The site on dihydropteridine reductase, here from an ecdysozoan, poses a mixed chemical problem. A strand edge offers backbone hydrogen bonds, the neighboring helices expose aromatic and aliphatic side chains that need covering, and charged residues line the rim. A 63-residue minibinder has to accommodate all of this in one pose. The structures and binding effects described here all come from computation, and none has been measured.

The target sequence: MWRQSVWSAAIAASIAVKNLKEGGLVTLPGAKPALGPTPGMIGYGMAKAAVHQLTKSLAAEKSGLPPNCLTVAILPVTLDTPMNRKWMPNADFSTWTPLEFVAEALYYNRLLDENYDPFNTCRLFLRWSRGEDRPPNGSLVQMVTKNFRTELLLA

The starting binder: MTLEELLEEAKKKNIDVAVQPDSDGDVFIIRNRSDSEESDKLFVKIVVRAFEQAAEIAKKQQQ

Predicted structure:
Amino acid sequence: MWRQSVWSAAIAASIAVKNLKEGGLVTLPGAKPALGPTPGMIGYGMAKAAVHQLTKSLAAEKSGLPPNCLTVAILPVTLDTPMNRKWMPNADFSTWTPLEFVAEALYYNRLLDENYDPFNTCRLFLRWSRGEDRPPNGSLVQMVTKNFRTELLLA
Amino acid sequence: MTLEELLEEAKKKNIDVAVQPDSDGDVFIIRNRSDSEESDKLFVKIVVRAFEQAAEIAKKQQQ
Repeated sequence: MWRQSVWSAAIAASIAVKNLKEGGLVTLPGAKPALGPTPGMIGYGMAKAAVHQLTKSLAAEKSGLPPNCLTVAILPVTLDTPMNRKWMPNADFSTWTPLEFVAEALYYNRLLDENYDPFNTCRLFLRWSRGEDRPPNGSLVQMVTKNFRTELLLA
Repeated sequence: MTLEELLEEAKKKNIDVAVQPDSDGDVFIIRNRSDSEESDKLFVKIVVRAFEQAAEIAKKQQQ
């Protein structure tokens, strides 16, 4: 768990440093619970805190990335996984973000006409990749699920 | 279409994108800046497929 999450993020950072051009985009998978203590999930909390630190480091002026790149971490509130249910059995699971719900939310809403935004999360990534409406570089951006819709909020 | 097939299409069209779902269901996205509608359409397909694949991994871990 710890090694896989940290190594995957380090590989992504290496790819970005070698390949990213001016104005490019990097998003990394953080976790909102790792903004505080994670008793009972120490390895998970450490791994995600390392991802948050990597996000800030890649955003720093001397990171090796070209000018005007955006690096952000996406922080789900809590992903609904068997591991998280095991470690937090008394939590309110109704506020957790299912992994399939993220994909379904991007996909599902394009079929509804009223107030439909078919690219809710992808639209943010598209705008950010175009240099539009970017959050501050190095931001930790929370992913919040309400009424089967997923929104991204600045942490 | 598989995520691998979509990424190969991006490579053939010189669309600079790297997307990686990992074994924990996490998704990394790296994309160079683009003004191309064709690049944007392919990017959306890639991101949607990557999150779908991440959800599939999470479902298998629940079994």

The binder's second strand pairs with the target's through backbone hydrogen bonds, from Ile29 to target Thr27 and from Arg31 to target Leu25. Its second helix lies across target Cys122, Phe125 and Leu126. Each round alters the working design, the best so far, and is compared with it.

The first round puts glutamine in place of binder Arg33, and predicted binding is essentially unchanged. In this loop, arginine touches target Gly23 and Arg130 and hydrogen-bonds to the latter's backbone. Glutamine keeps only Gly23, suggesting that the bond contributes little. Arginine stays.

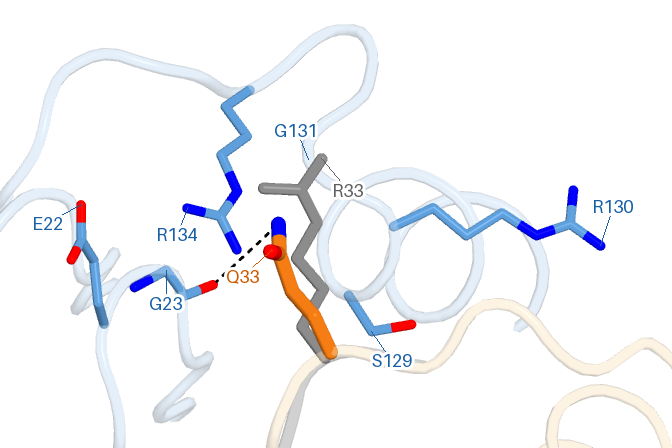
Glutamine (orange) in place of binder Arg33 (gray), with target residues including Gly23 and Arg130 in blue. The close-ups each come from a single predicted structure, whose polar contacts are dashed; the text follows the consensus of the predictions, so the two can differ.

Leucine in place of Val44, on the binder's second helix, comes out level in the prediction. Valine contacts target Phe119, Cys122 and Leu126, whereas leucine meets Cys122 and Arg123 in a shifted pose. The longer side chain seems merely to trade contacts, and it is not kept.

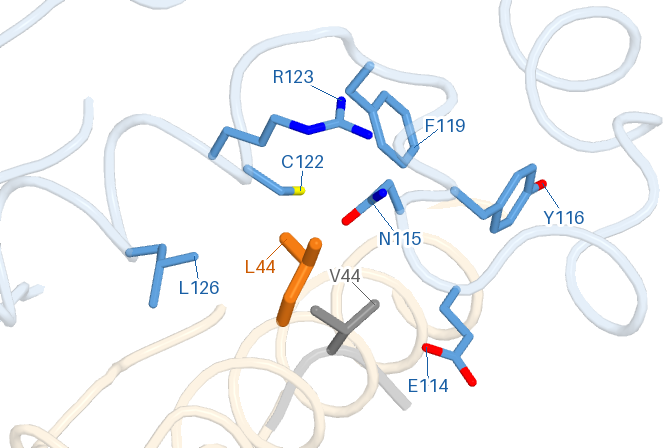
Leucine in place of binder Val44, near target Phe119, Cys122, Arg123 and Leu126.

Round three combines threonine in place of binder Ser23, tryptophan in place of Asp26, leucine in place of Asp40 and glutamate in place of Gln62. The calculation strongly disfavors the set, which is dropped. No reliable pose emerges. Strand residue Asp26 and helix residue Asp40 had formed salt bridges with target Lys48 and Arg130, respectively. Losing these is a plausible cause, though no substitution is isolated.

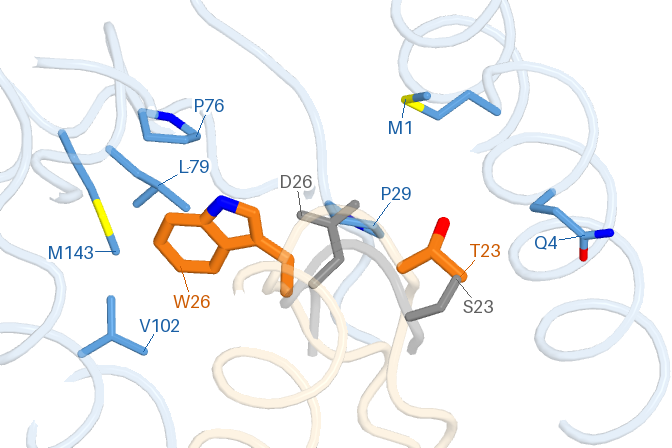
Tryptophan in place of binder Asp26 and threonine in place of Ser23, with target Met1, Gln4 and Pro29.

With leucine in place of binder Arg33, predicted binding holds steady. Leucine still rests against target Gly23 and Arg130 but cannot make the hydrogen bond, so a positive charge appears unnecessary here. The working design stands.

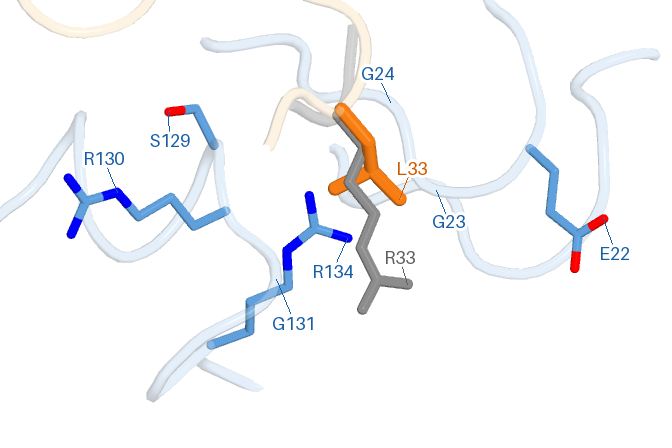
Leucine in place of binder Arg33, beside target Gly23 and Arg130.

Phenylalanine in place of binder Val44 comes out ahead in the prediction and is carried forward. The ring retains target Cys122 and Leu126 but gives up Phe119, while binder Phe43 gains target Ser129 and binder Glu52 gains target Leu106. A broad ring may cover this hydrophobic patch better than valine or leucine, although the contacts alone do not show why.

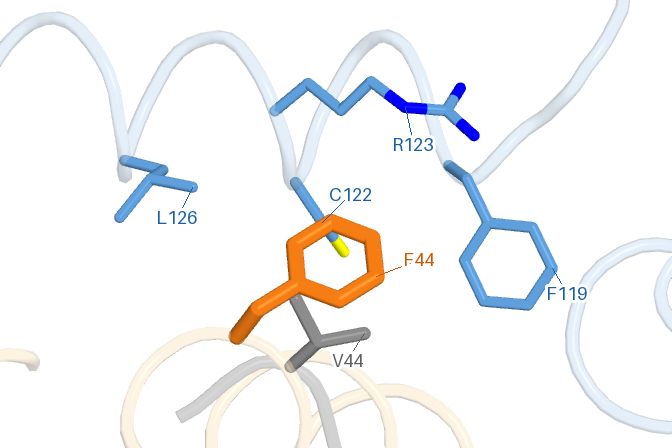
Phenylalanine in place of binder Val44, with target Phe119, Cys122, Arg123 and Leu126.

Round six brings histidine in place of binder Gln20, lysine in place of Arg33, threonine in place of Val47 and isoleucine in place of Glu52. Predicted binding is stronger, and all four enter the working design. On the first strand, His20 loses glutamine's contact with target Trp7. Lys33 touches target Gly23, and on the helix Thr47 keeps target Cys122 but releases Phe125. Ile52 leaves target Leu106, keeps Tyr107 and adds Glu104 and Tyr108, while binder Phe51 gains target Pro118 and Cys122. Replacing a carboxylate with hydrocarbon beside aromatic rings is chemically sensible, but the credit cannot be divided.

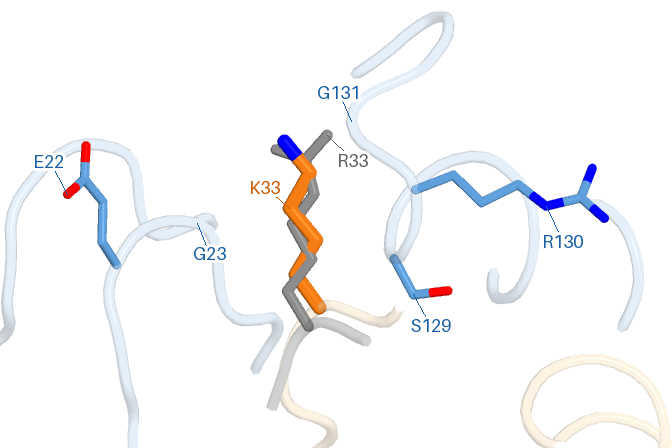
Lysine in place of binder Arg33, near target Glu22, Gly23 and Arg130.

Next come methionine in place of binder Ile29, histidine in place of Lys45, proline in place of Thr47 and glutamine in place of Glu56. This variant falls far behind in the prediction and is discarded. It has no dependable pose. Ile29 had paired with the target strand, while the helix residues Lys45, Thr47 and Glu56 met target Phe101, Cys122 and Tyr107, respectively. Proline, which interrupts helical hydrogen bonding, is the natural suspect, though it is not tested alone.

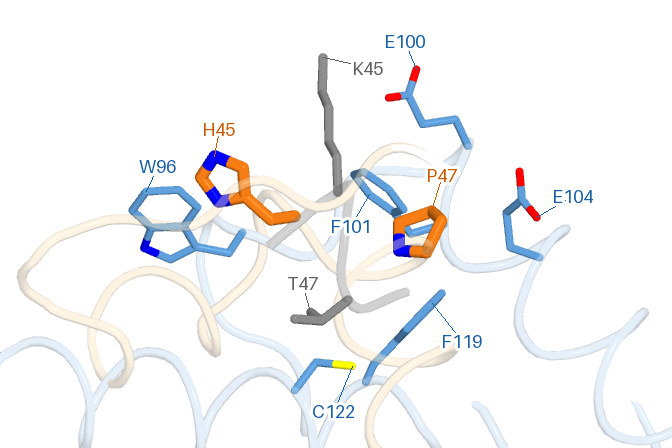
Histidine in place of binder Lys45 and proline in place of Thr47, overlaid on the earlier pose near target Phe101 and Cys122.

Isoleucine in place of binder Val27 makes no appreciable difference to the calculation. Both side chains only graze the target around Thr27 and Pro29, so this strand position probably has little to offer an extra carbon. Valine remains.

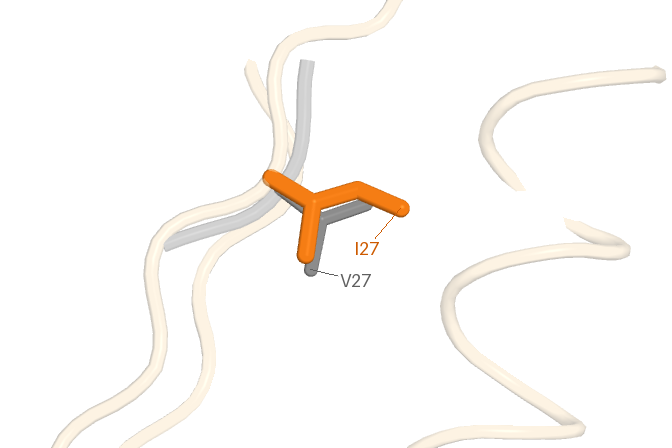
Isoleucine in place of binder Val27, with no target residue near enough to draw.

Round nine introduces leucine in place of binder Ile30, proline in place of Asp40, leucine in place of Arg49 and arginine in place of Ala58. Predicted binding is much weaker, so none is retained. On the strand, Leu30 exchanges target Ala12 for Leu20, while the new helix residues make no lasting target contact. The salt bridge from Asp40 to target Arg130 disappears, the pose moves, and binder Ile29 and Phe43 both leave target Phe125. Proline may be responsible, but the combination leaves that open.

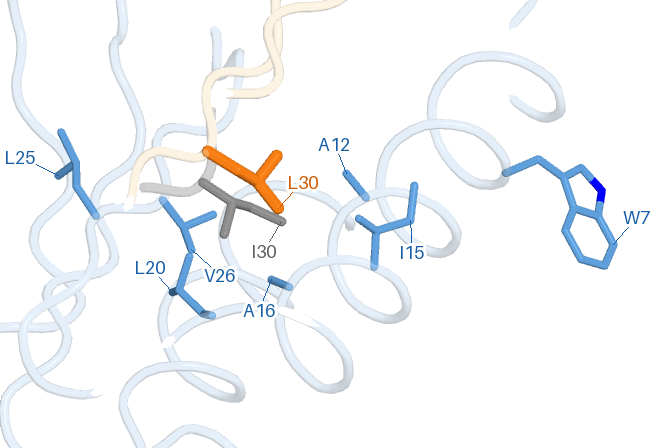
Leucine in place of binder Ile30, among target Ala12, Ile15, Ala16 and Leu20.

The calculation is indifferent to glutamine in place of binder Glu37. Glutamate only brushes target Trp96, and glutamine finds no stable partner, consistent with a peripheral position. Glutamate is retained.

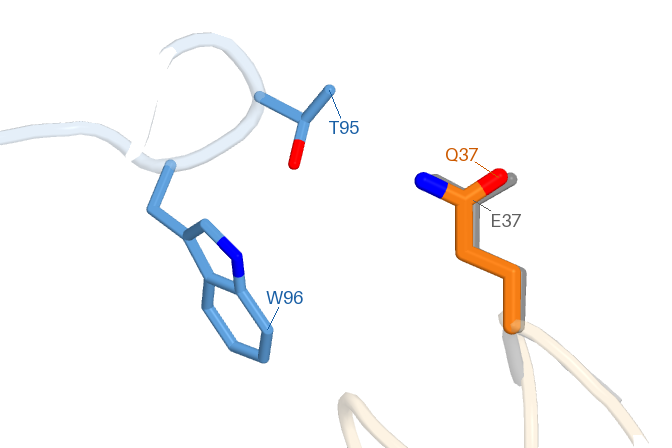
Glutamine in place of binder Glu37, near target Thr95 and Trp96.

Glutamate in place of binder Lys33 is disfavored by the calculation, and lysine stays. Lysine lay against target Gly23, whereas glutamate only skims Glu22, Gly23 and Ser129, and binder Phe28 and Ile30 lose some packing. Since neutral residues were tolerated earlier, repulsion from target Glu22 is a likelier explanation than the missing positive charge.

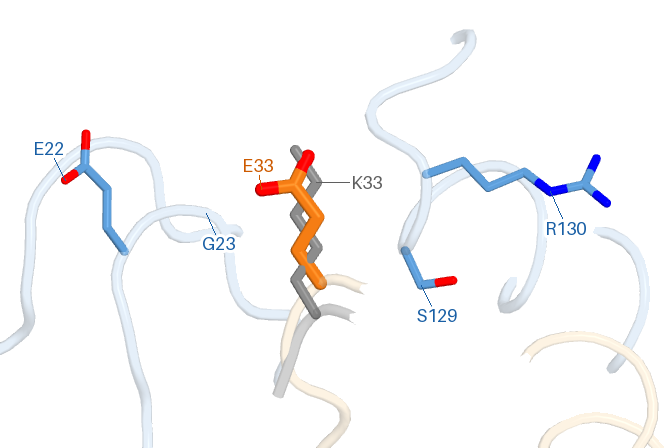
Glutamate in place of binder Lys33, beside target Glu22, Gly23 and Ser129.

With valine in place of binder Asp40, predicted binding is far weaker, and the substitution is rejected. Aspartate had touched target Trp96 and Leu126 and paired with Arg130, but the valine variant cannot be placed reliably. This single substitution points to the salt bridge as an anchor, and fits the results of both combinations that removed it.

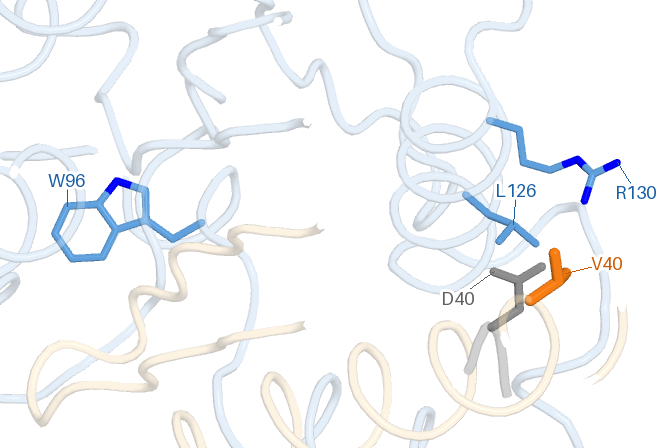
Valine in place of binder Asp40, with target Trp96, Leu126 and Arg130.

Phenylalanine in place of binder Thr47 comes out far behind in the prediction. The ring adds target Thr121 and Phe125 to threonine's contact with Cys122, but binder Phe44, Val48 and Phe51 lose target Arg123, Cys122 and Pro118, respectively. It probably props the helix away from a surface that valine and threonine both fit. Threonine stays.

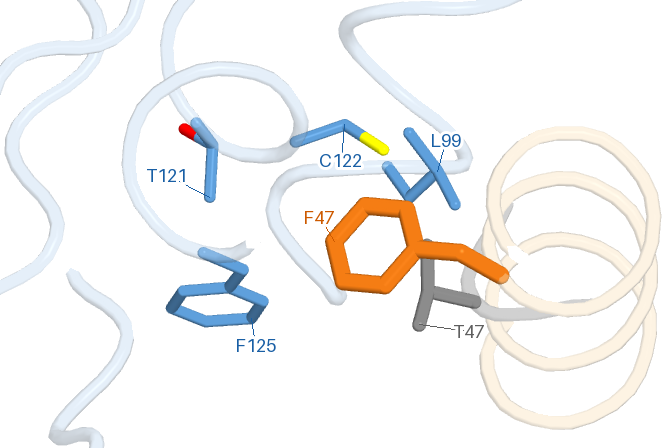
Phenylalanine in place of binder Thr47, against target Thr121, Cys122 and Phe125.

Asparagine in place of binder Phe44 weakens predicted binding and is set aside. The ring by now contacts target Phe101, Cys122 and Arg123, whereas the small amide scarcely reaches Cys122 and the pose changes. This supports a preference for a large nonpolar surface here.

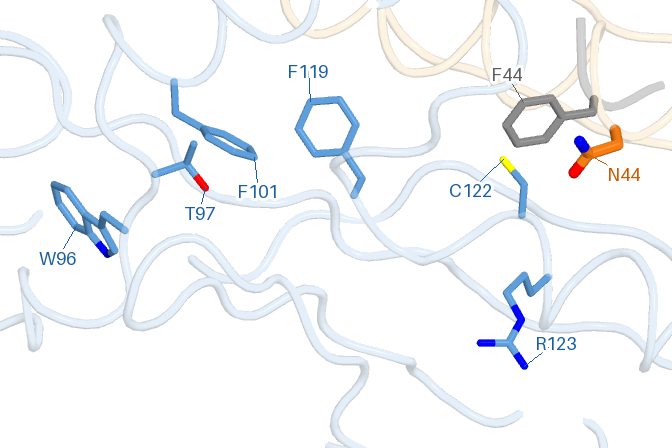
Asparagine in place of binder Phe44, near target Phe101, Cys122 and Arg123.

One position earlier, asparagine in place of binder Phe43 is heavily disfavored by the calculation. Phenylalanine covers target Phe125 and Leu126, while asparagine makes only a glancing contact with Leu126, and the binder shifts. The ring appears central to the hydrophobic interface, and it is kept.

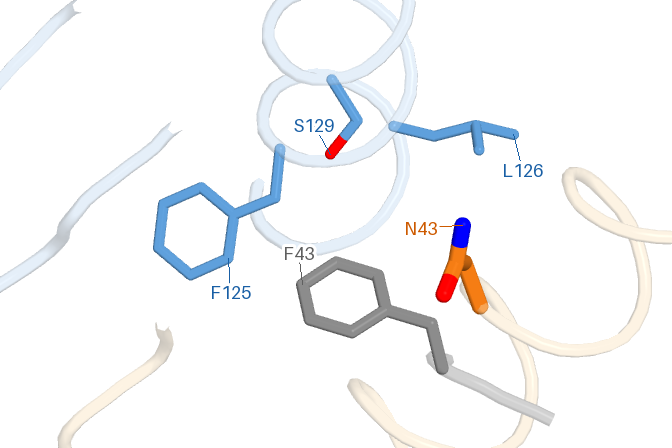
Asparagine in place of binder Phe43, with target Phe125, Leu126 and Ser129.

Tyrosine in place of binder Phe51 is favored by the calculation and joins the working design. This helix position keeps target Pro118, Cys122 and Phe125 and exchanges Thr121 for Tyr116. No hydrogen bond is evident for the hydroxyl, so the gain may reflect better aromatic packing.

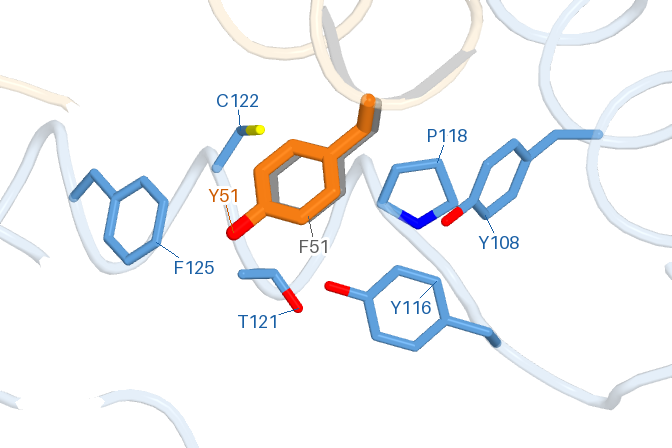
Tyrosine in place of binder Phe51, among target Tyr116, Pro118, Cys122 and Phe125.

That variant is the best overall, far ahead of the start in the prediction and with a confidently modelled interface. It carries His20, Lys33, Phe44, Thr47, Tyr51 and Ile52.

The final binder: MTLEELLEEAKKKNIDVAVHPDSDGDVFIIRNKSDSEESDKLFFKITVRAYIQAAEIAKKQQQ

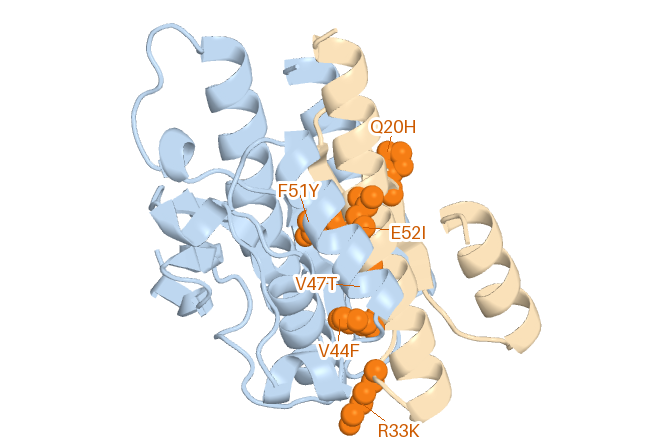
The final complex, with the target pale blue, the binder pale orange and the side chains that differ from the start as orange spheres.

For this target, the predictions favor a binder strand paired with target Leu25 and Thr27, alongside a helix covering the hydrophobic patch around target Cys122, Phe125 and Leu126. On that helix they favor phenylalanine at 43 and 44, tyrosine at 51, something small at 47, and aspartate at 40 facing target Arg130. Isoleucine at binder position 52 and the salt bridge from binder Asp26 to target Lys48 belong to the best design, though neither is tested alone. Binder positions 27 and 37 tolerate conservative changes, and 33 accepts neutral or positive residues. The calculations argue against a carboxylate at 33, a nonpolar residue at 40, a small polar one at 43 or 44, bulk at 47 and, less certainly, proline within the contacting helix.